# Tuning an antibody against an MmcQ/YjbR family protein

The surface this antibody covers is a patch of strands and loops on an MmcQ/YjbR family DNA-binding protein from Actinomycetes. It mixes aromatic rings, positively charged side chains and exposed backbone. None of the binders here has been made or tested, and their structures and outcomes are all computed.

The target sequence: MITEDTARELALALPGAIEQDHHGFPSFRVNGRIFATLPQPDRLRAMLDEPEIRTAASEHPEACTEYYWGKRLACVEIDLAGTDAELVRDLLAQAWEHQAHR

The starting antibody Fv: VH: QVQLVQSGAEVKKPGSSVKVSCKASGGTFSNYAFNWVRQAPGQGLEWMGGIVVILDAKNYAQKFQGRVTITADKSTSTAYMELSSLRSEDTAVYYCARVELGTKPATDNAIVWGQGTTVTVSS VL: QSVLTQPPSASGTPGQRVTISCSGSSSNIEDNIMNWYQQLPGTAPKLLIYDNEKDNSGVPDRFSGSKSGTSASLAISGLQSEDEADYYCAALDPIEYSSVFGGGIKLTVL

Predicted structure:
């Protein structure tokens, strides 16, 4: 398990990452693009592409869940109570890399 | 089956405000995101803004920033859109539409629309 | 402000294939999710295509969507008289939770 503060620190350690409010909850951005959000203290959302989302959920079902908007697969949701810093760091880096180079 | 029922037609004077309601029946209201879209007579669809209910997360189109307020009332399962400082150009049909959020894909329609609310702004 | 451009009208005869276009930029088409809506006169819009190319429930297979670069297309094969309607493309920002619509295209079935 990791805390909200640890997840925040891991996100902000990525090059050029900044924290901004996103509709009433924290978001983490690079080049103005969101790569992760904390909609709840124990829930982290990482903005991966569809293959990455499916892989994370398949490989780490105890911590990672596919998250949908209607029928669209939108992001991976990470349960901070069911994970560790290594996995969160890896997923945040993937999300950051996807958004930093768009 | 989930339905969205909007409030009735309104006639307003320039400078006043209008508040349109959108009541959801069925499903779990907290899992919804609502969008408000308007359509002036003979014209296309225009997105105004939206809300993610459980997060109270709101986003407004730049054109309407400062004039539009979008809210949700979980106790009545109703979303609201209020547009202030009305002008004749705000004469339109106003639609609410909702999408369900969650850990599984929606099984029915991806987006459900209300019937529309006609707002007429005349001097 | 992003602009999606659609021709104002199109026409076809029953049985033909019609392609309806939507033009924009990398910031509104290439980087975003494209949806297509059908609007019959006097009714609310109906979702046809979501996530660029996926048919919504109950939508006939003769409707198909595609996206390439800064352009999106809706194709209707085997055109039928009930396909006469207005068609809108929409770009959905999957991160900022925002949308923009094209100006719409009136399809007439001759």
């Amino acid at each position: 398990m990791i805390t909200e503060d640890t997840a925040r620190e891991l996100a902000l350690a990525l090059p050029g990452a900044i924290e901004q409010d996103h509709h009433g909850f924290p978001s983490f951005r690079v080049n103005g693009r969101i790569f992760a959000t904390l909609p709840q203290p124990d829930r982290l959302r990482a903005m991966l592409d569809e293959p990455e989302i499916r892989t994370a959920a398949s490989e780490h079902p105890e911590a990672c869940t596919e998250y949908y908007w209607g029928k669209r697969l939108a992001c991976v949701e990470i349960d901070l109570a069911g994970t560790d810093a290594e996995l969160v760091r890896d997923l945040l880096a993937q999300a950051w890399e996807h958004q930093a180079h768009r | 089956q989930v339905q969205l029922v909007q409030s009735g037609a309104e006639v307003k004077k320039p400078g006043s405000s209008v508040k349109v309601s959108c009541k959801a029946s069925g499903g779990t209201f907290s899992n919804y995101a609502f969008n408000w879209v308007r359509q002036a007579p003979g014209q296309g669809l225009e997105w105004m803004g939206g809300i993610v209910v459980i997060l109270d997360a709101k986003n407004y189109a730049q054109k309407f920033q400062g004039r539009v307020t979008i809210t949700a009332d979980k106790s009545t399962s109703t979303a609201y859109m209020e547009l202030s400082s009305l002008r004749s150009e705000d004469t339109a049909v106003y639609y609410c539409a909702r999408v369900e959020l969650g850990t599984k894909p929606a099984t029915d329609n991806a987006i459900v629309w209300g019937q529309g609310t006609t707002v007429t702004v005349s001097s | 402000q992003s602009v999606l451009t659609q021709p104002p009208s199109a026409s076809g005869t029953p049985g033909q294939r019609v392609t309806i276009s939507c033009s924009g930029s990398s910031s509104n088409i290439e980087d975003n999710i494209m949806n297509w809506y059908q609007q019959l006169p006097g009714t609310a819009p109906k979702l046809l295509i979501y996530d660029n190319e996926k048919d919504n429930s109950g939508v006939p297979d003769r409707f198909s969507g595609s996206k390439s670069g800064t352009s999106a297309s809706l194709a209707i094969s085997g055109l039928q008289s009930e396909d006469e309607a207005d068609y809108y493309c929409a770009a959905l920002d999957p991160i900022e939770y925002s949308s923009v619509f094209g100006g719409g295209i009136k399809l007439t079935v001759l």

Binder residues carry HC for heavy chain or LC for light chain, and residues without a prefix belong to the target. Numbering is sequential along each chain and follows no antibody scheme.

In the starting model, HC CDR3 lies along the target's Y67, Y68, W69, G70 and K71. HC CDR2 covers H23, F25 and P39, while the light chain reaches R72, H22 and R29. Each mutant is built on the running best and compared with it, beginning with this design.

1. How does predicted affinity change with HC A57G/K104S? It holds about steady. HC A57 rests against H23 and F25, whereas glycine, lacking the methyl group, only grazes H23. HC 104 skims Y68 and G70 as either lysine or serine. LC I95 and LC Y97 also lose contacts with H22, with little apparent net cost. The starting design remains the running best.

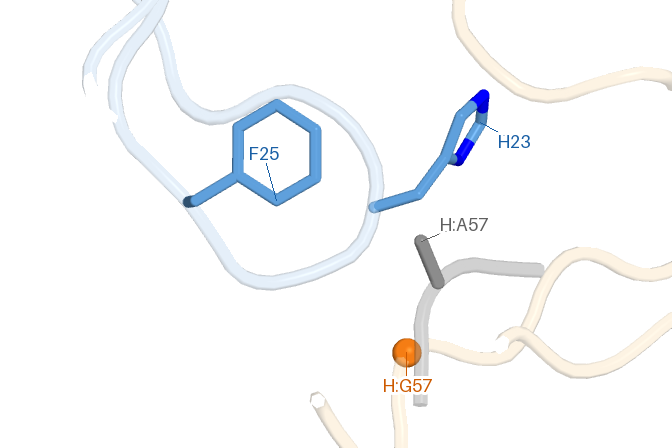
HC A57G beside target H23 and F25, with the old side chain in gray, the new in orange and target residues in blue. Dashes in these pictures mark polar contacts in a single prediction; the text counts only contacts that most of the models share.

2. Is HC G102V/LC D51E an upgrade? No, it is predicted to be a large downgrade. Beforehand, HC G102 makes a backbone-to-backbone hydrogen bond with Y68, and LC D51 lies against R72. The mutant cannot be placed reliably on the target, so there are no new contacts to read. A branched valine may crowd the close backbone approach that glycine allows, but either swap could be responsible. Both are dropped.

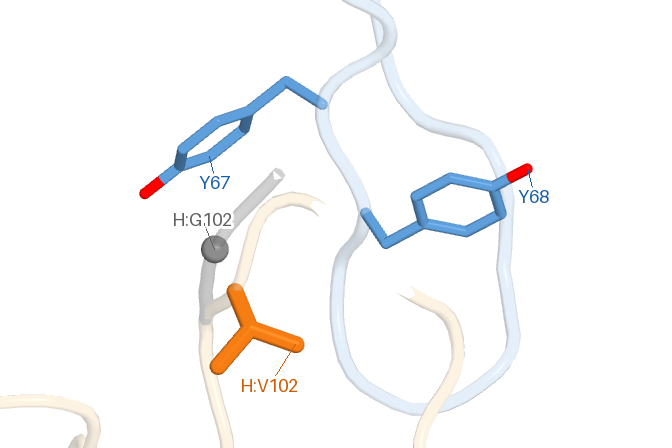
HC G102V with target Y67 and Y68.

3. Does the HC A57E/A106Q mutant lose affinity for the target? Yes, the predicted loss is large. The original alanines sit close to the target, HC A57 against H23 and F25, and HC A106 against G70, with which it shares a backbone hydrogen bond. Longer, polar side chains may not fit one or both spots, but the mutant yields no trustworthy bound structure to check. Neither swap is kept.

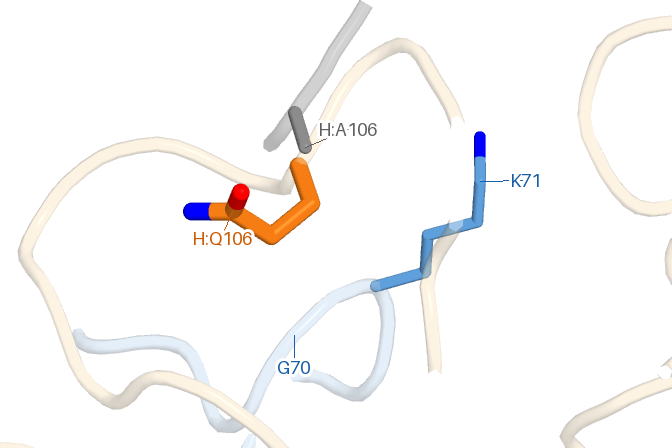
HC A106Q with target G70 and K71.

4. Would HC P105I hurt how this binder sticks to the target? No, no real effect is expected. Isoleucine keeps proline's contact with Y68 and also reaches K71, while LC D31 comes to rest on R102. The Y68 ring seems content with either nonpolar neighbor, and the running best is unchanged.

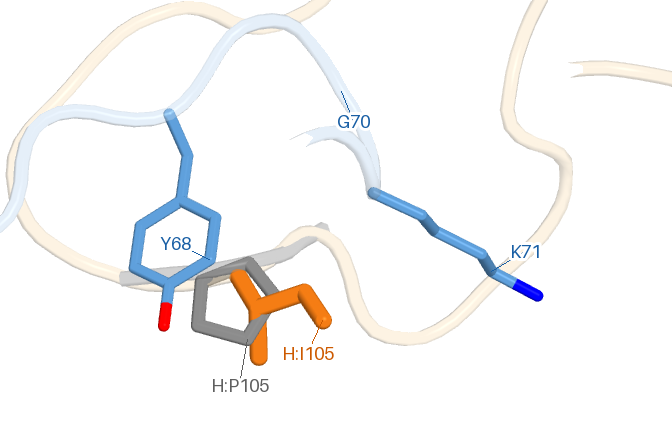
HC P105I near target Y68, G70 and K71.

5. What happens to predicted affinity with HC A33L/A106P? It rises sharply. HC 33, in CDR1, goes from having no steady contact to leaning on W69. Proline at HC 106 has no backbone NH to donate, and it gives up the hydrogen bond to G70 while nestling against both G70 and K71. The light chain's contacts shift too: LC I33 meets W69, LC Y50 hydrogen bonds to the W69 backbone, and the LC N32 backbone bonds to R72. Losses include the LC S57 hydrogen bond to K71 and the LC E96 salt bridge to R29. A closer fit from W69 to R72 may outweigh them, though neither swap can be credited alone. This mutant becomes the running best.

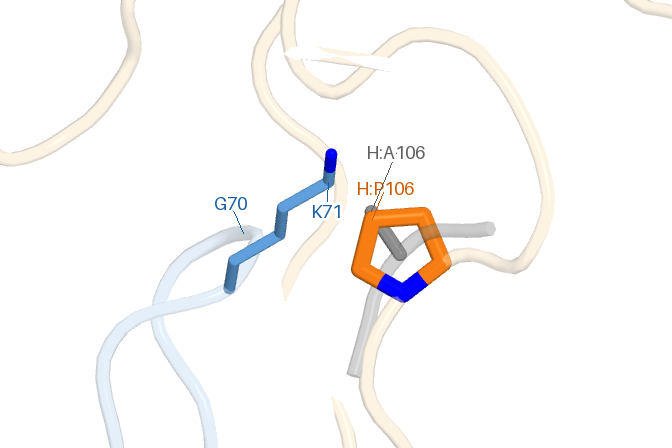
HC A106P with target G70 and K71.

6. Is LC D51F an upgrade? No, it is a steep downgrade in predicted binding. In the running best, this CDR2 aspartate both touches R72 and forms a salt bridge with it. Phenylalanine keeps the touch but cannot pair with the charge, and the LC N32 backbone bond to R72 also disappears. The arginine appears to need polar partners, so the aspartate stays.

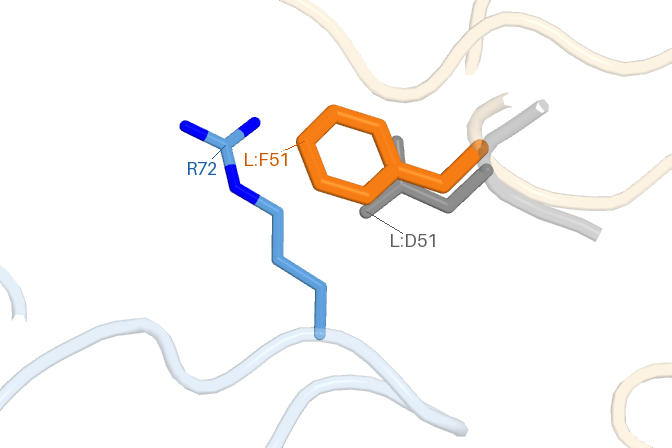
LC D51F beside target R72.

7. Does the HC L55E/LC E96S mutant lose affinity? Yes, computed affinity is lost. HC 55 trades nonpolar contact with F25 and P39 for a salt bridge to R45. LC 96, in CDR3, exchanges a hydrogen bond to H23 for contact with H22, while LC I95 loses its bond to H22 and LC Y97 leaves H23. The new charge pair apparently does not repay these combined losses, and both swaps are set aside.

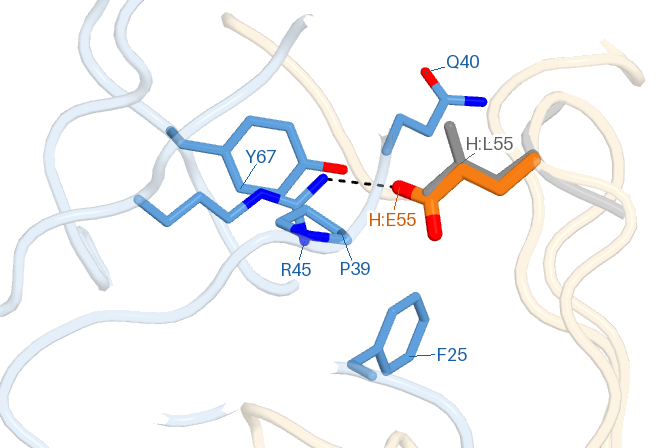
HC L55E among target F25, P39, Q40, R45 and Y67, with the old binder overlaid on the new pose.

8. Would LC N32L hurt the binder's grip? No, it is actually predicted to help. This CDR1 position hydrogen bonds to R72 through its backbone with either side chain, so its own contacts do not explain the gain. Elsewhere, LC E96 recovers its salt bridge with R29, HC L55 reaches Q40, and LC I33 slips off W69. The benefit may be indirect. The swap joins the running best.

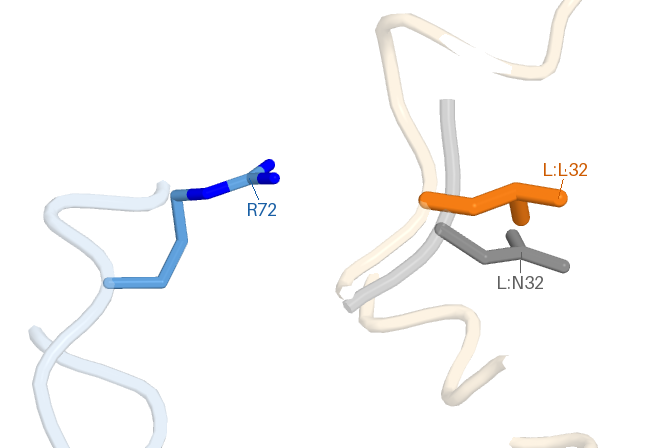
LC N32L beside target R72.

9. How does predicted affinity respond to HC L101Y/LC N56W? It falls. Tyrosine at HC 101 lies against Y67 and W69 just as leucine does, and LC 56 only brushes K71 either way. Around them, HC L33 and LC L92 lose W69, LC I95 picks it up, and HC L55 leaves Q40. The larger ring at HC 101 may unsettle the packing around W69, although its effect is not isolated here. Neither swap goes forward.

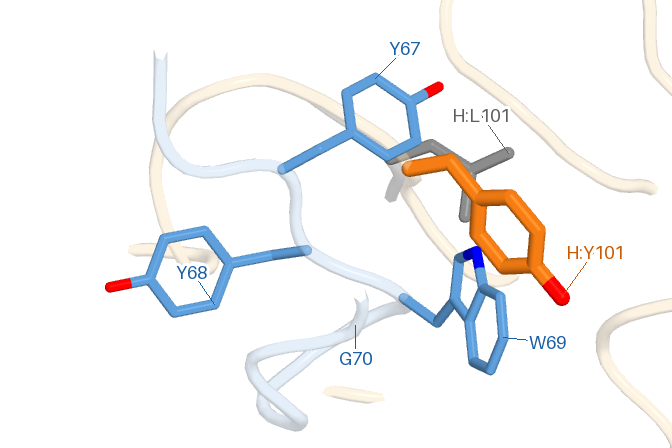
HC L101Y with target Y67, Y68, W69 and G70.

10. Is HC L33A/I54E an upgrade? Yes, a predicted upgrade. Back to alanine, HC 33 still touches W69, and HC V52, HC V99 and LC I33 close in on that ring as LC L92 leaves it. HC 54, previously without a steady contact, now skirts Q40, R45 and Y67. The smaller alanine may let its neighbors settle, and glutamate may suit the nearby positive charge of R45. Their shares cannot be separated, and both enter the running best.

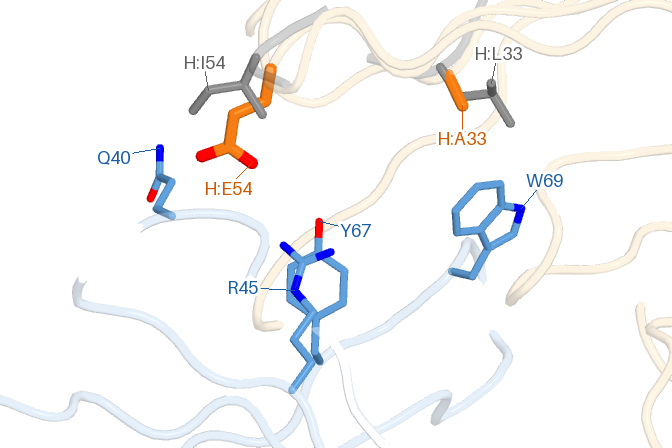
HC L33A/I54E with target Q40, R45, Y67 and W69.

11. Does the HC A57S mutant lose affinity for the target? Yes, its modelled affinity drops. Serine replaces alanine's snug contact with H23 by a hydrogen bond to that residue's backbone. Farther away, HC A33 loses W69, HC P105 loses Y68, and HC P106 shifts from G70 to Y68. Satisfying the hydroxyl may nudge the binder out of its better fit, so alanine is retained.

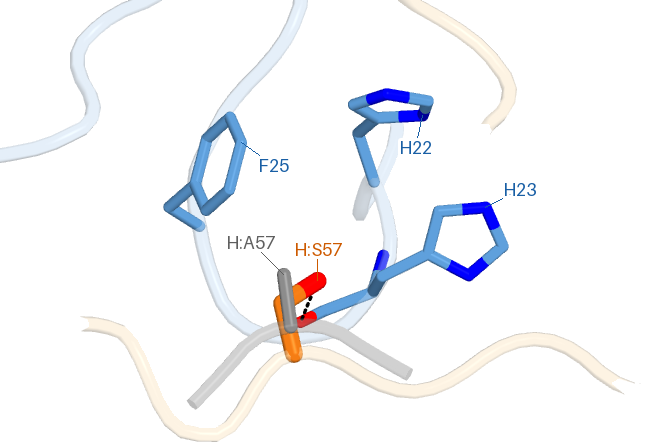
HC A57S near target H22, H23 and F25.

12. Would HC A33M/G102I hurt binding? Yes, it is predicted to hurt badly. Methionine at HC 33 keeps the W69 contact, but isoleucine at HC 102 loses the backbone hydrogen bond to Y68 and hardly reaches Y67 or Y68. HC E54 gains a salt bridge to R45, while LC E96 loses its own to R29. As in mutant 2, a branched residue in place of glycine is the likely culprit, though again it has company. The running best stands.

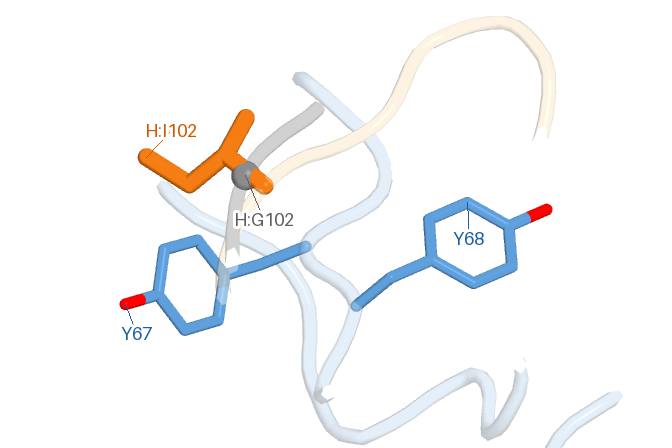
HC G102I with target Y67 and Y68.

13. What does HC E100V/P105L do to predicted affinity? It stays about level. Valine at HC 100 preserves glutamate's hydrogen bond to G70, which makes sense for a bond between backbones. Leucine at HC 105 keeps Y68 and adds K71, as isoleucine does in mutant 4. Both positions look tolerant, but the swaps are not adopted.

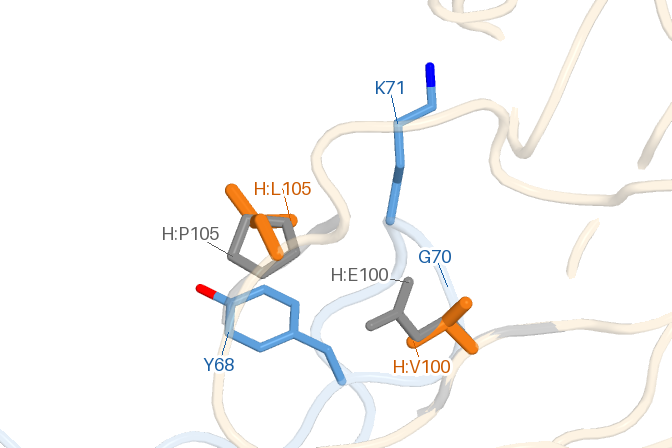
HC E100V/P105L near target Y68, G70 and K71.

14. Is HC P106A/LC P94F an upgrade? No, the prediction is more of a sidegrade. Alanine at HC 106 restores the backbone bond to G70 and gives up K71. Phenylalanine at LC 94, in CDR3, extends proline's contact with W69 to R72 and A74. The swaps may each be neutral or may cancel out, and the running best keeps both prolines.

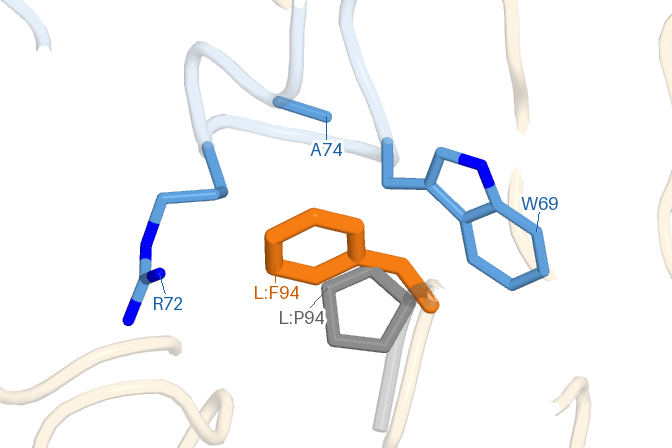
LC P94F with target W69, R72 and A74.

15. Does the HC L101F mutant lose affinity? Yes, it loses a great deal of predicted affinity. Phenylalanine still meets Y67 and W69, but LC I33 comes off W69, and the salt bridges from LC D55 to K71 and LC E96 to R29 break. Together with mutant 9, this suggests that a rigid ring fits leucine's place poorly and disturbs the light chain's seating. Leucine stays.

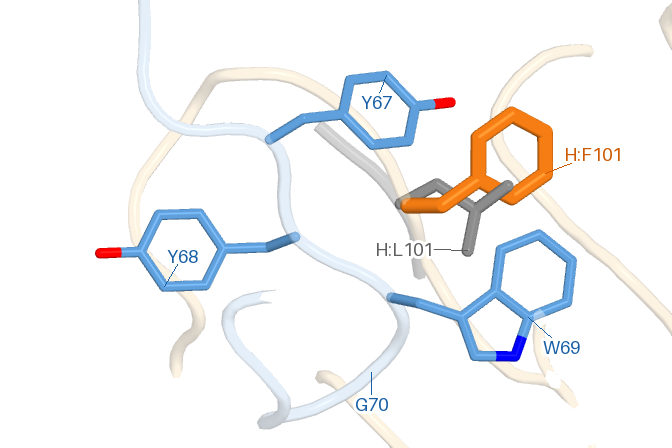
HC L101F with target Y67, Y68, W69 and G70.

The overall best is mutant 10, which has a confidently modelled interface and is predicted to bind far better than the start. It carries HC I54E/A106P and LC N32L, with HC 33 back at its original alanine.

Its sequence: VH: QVQLVQSGAEVKKPGSSVKVSCKASGGTFSNYAFNWVRQAPGQGLEWMGGIVVELDAKNYAQKFQGRVTITADKSTSTAYMELSSLRSEDTAVYYCARVELGTKPPTDNAIVWGQGTTVTVSS VL: QSVLTQPPSASGTPGQRVTISCSGSSSNIEDLIMNWYQQLPGTAPKLLIYDNEKDNSGVPDRFSGSKSGTSASLAISGLQSEDEADYYCAALDPIEYSSVFGGGIKLTVL

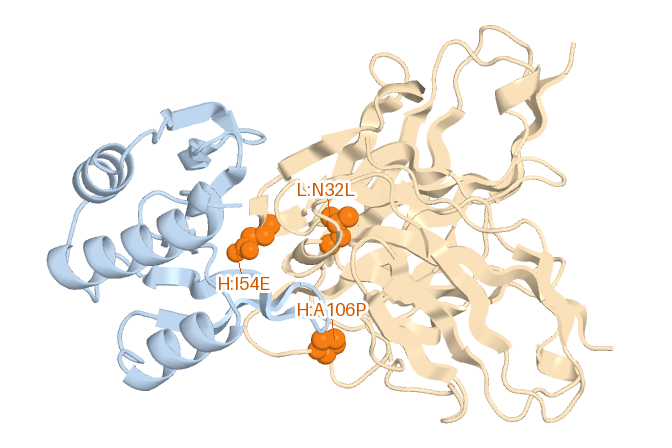
The whole final complex, with the target in pale blue, the binder in pale orange and side chains that differ from the start as orange spheres.

What does this target want from a binder? The predictions favor a close fit along Y67 to R72. HC CDR3 supplies backbone hydrogen bonds to Y68 and G70, and does best with leucine at HC 101 and glycine at HC 102. W69 is surrounded largely by compact nonpolar side chains, including HC A33, HC V52, HC V99 and LC I33. The target's positive charges meet acidic partners: the evidence is clearest for LC D51 with R72, while LC D55 pairs with K71 and LC E96 with R29.

Over H23, F25 and P39, the predictions favor alanine at HC 57 and probably leucine at HC 55. Leucine is also preferred to asparagine at LC 32, whereas HC E54 and HC P106 are supported only as parts of paired swaps. HC 100 and HC 105 leave room for variation. The changes to avoid are aromatic rings at HC 101, loss of the charge at LC 51, polar side chains at HC 57 and, most likely, branched residues at HC 102.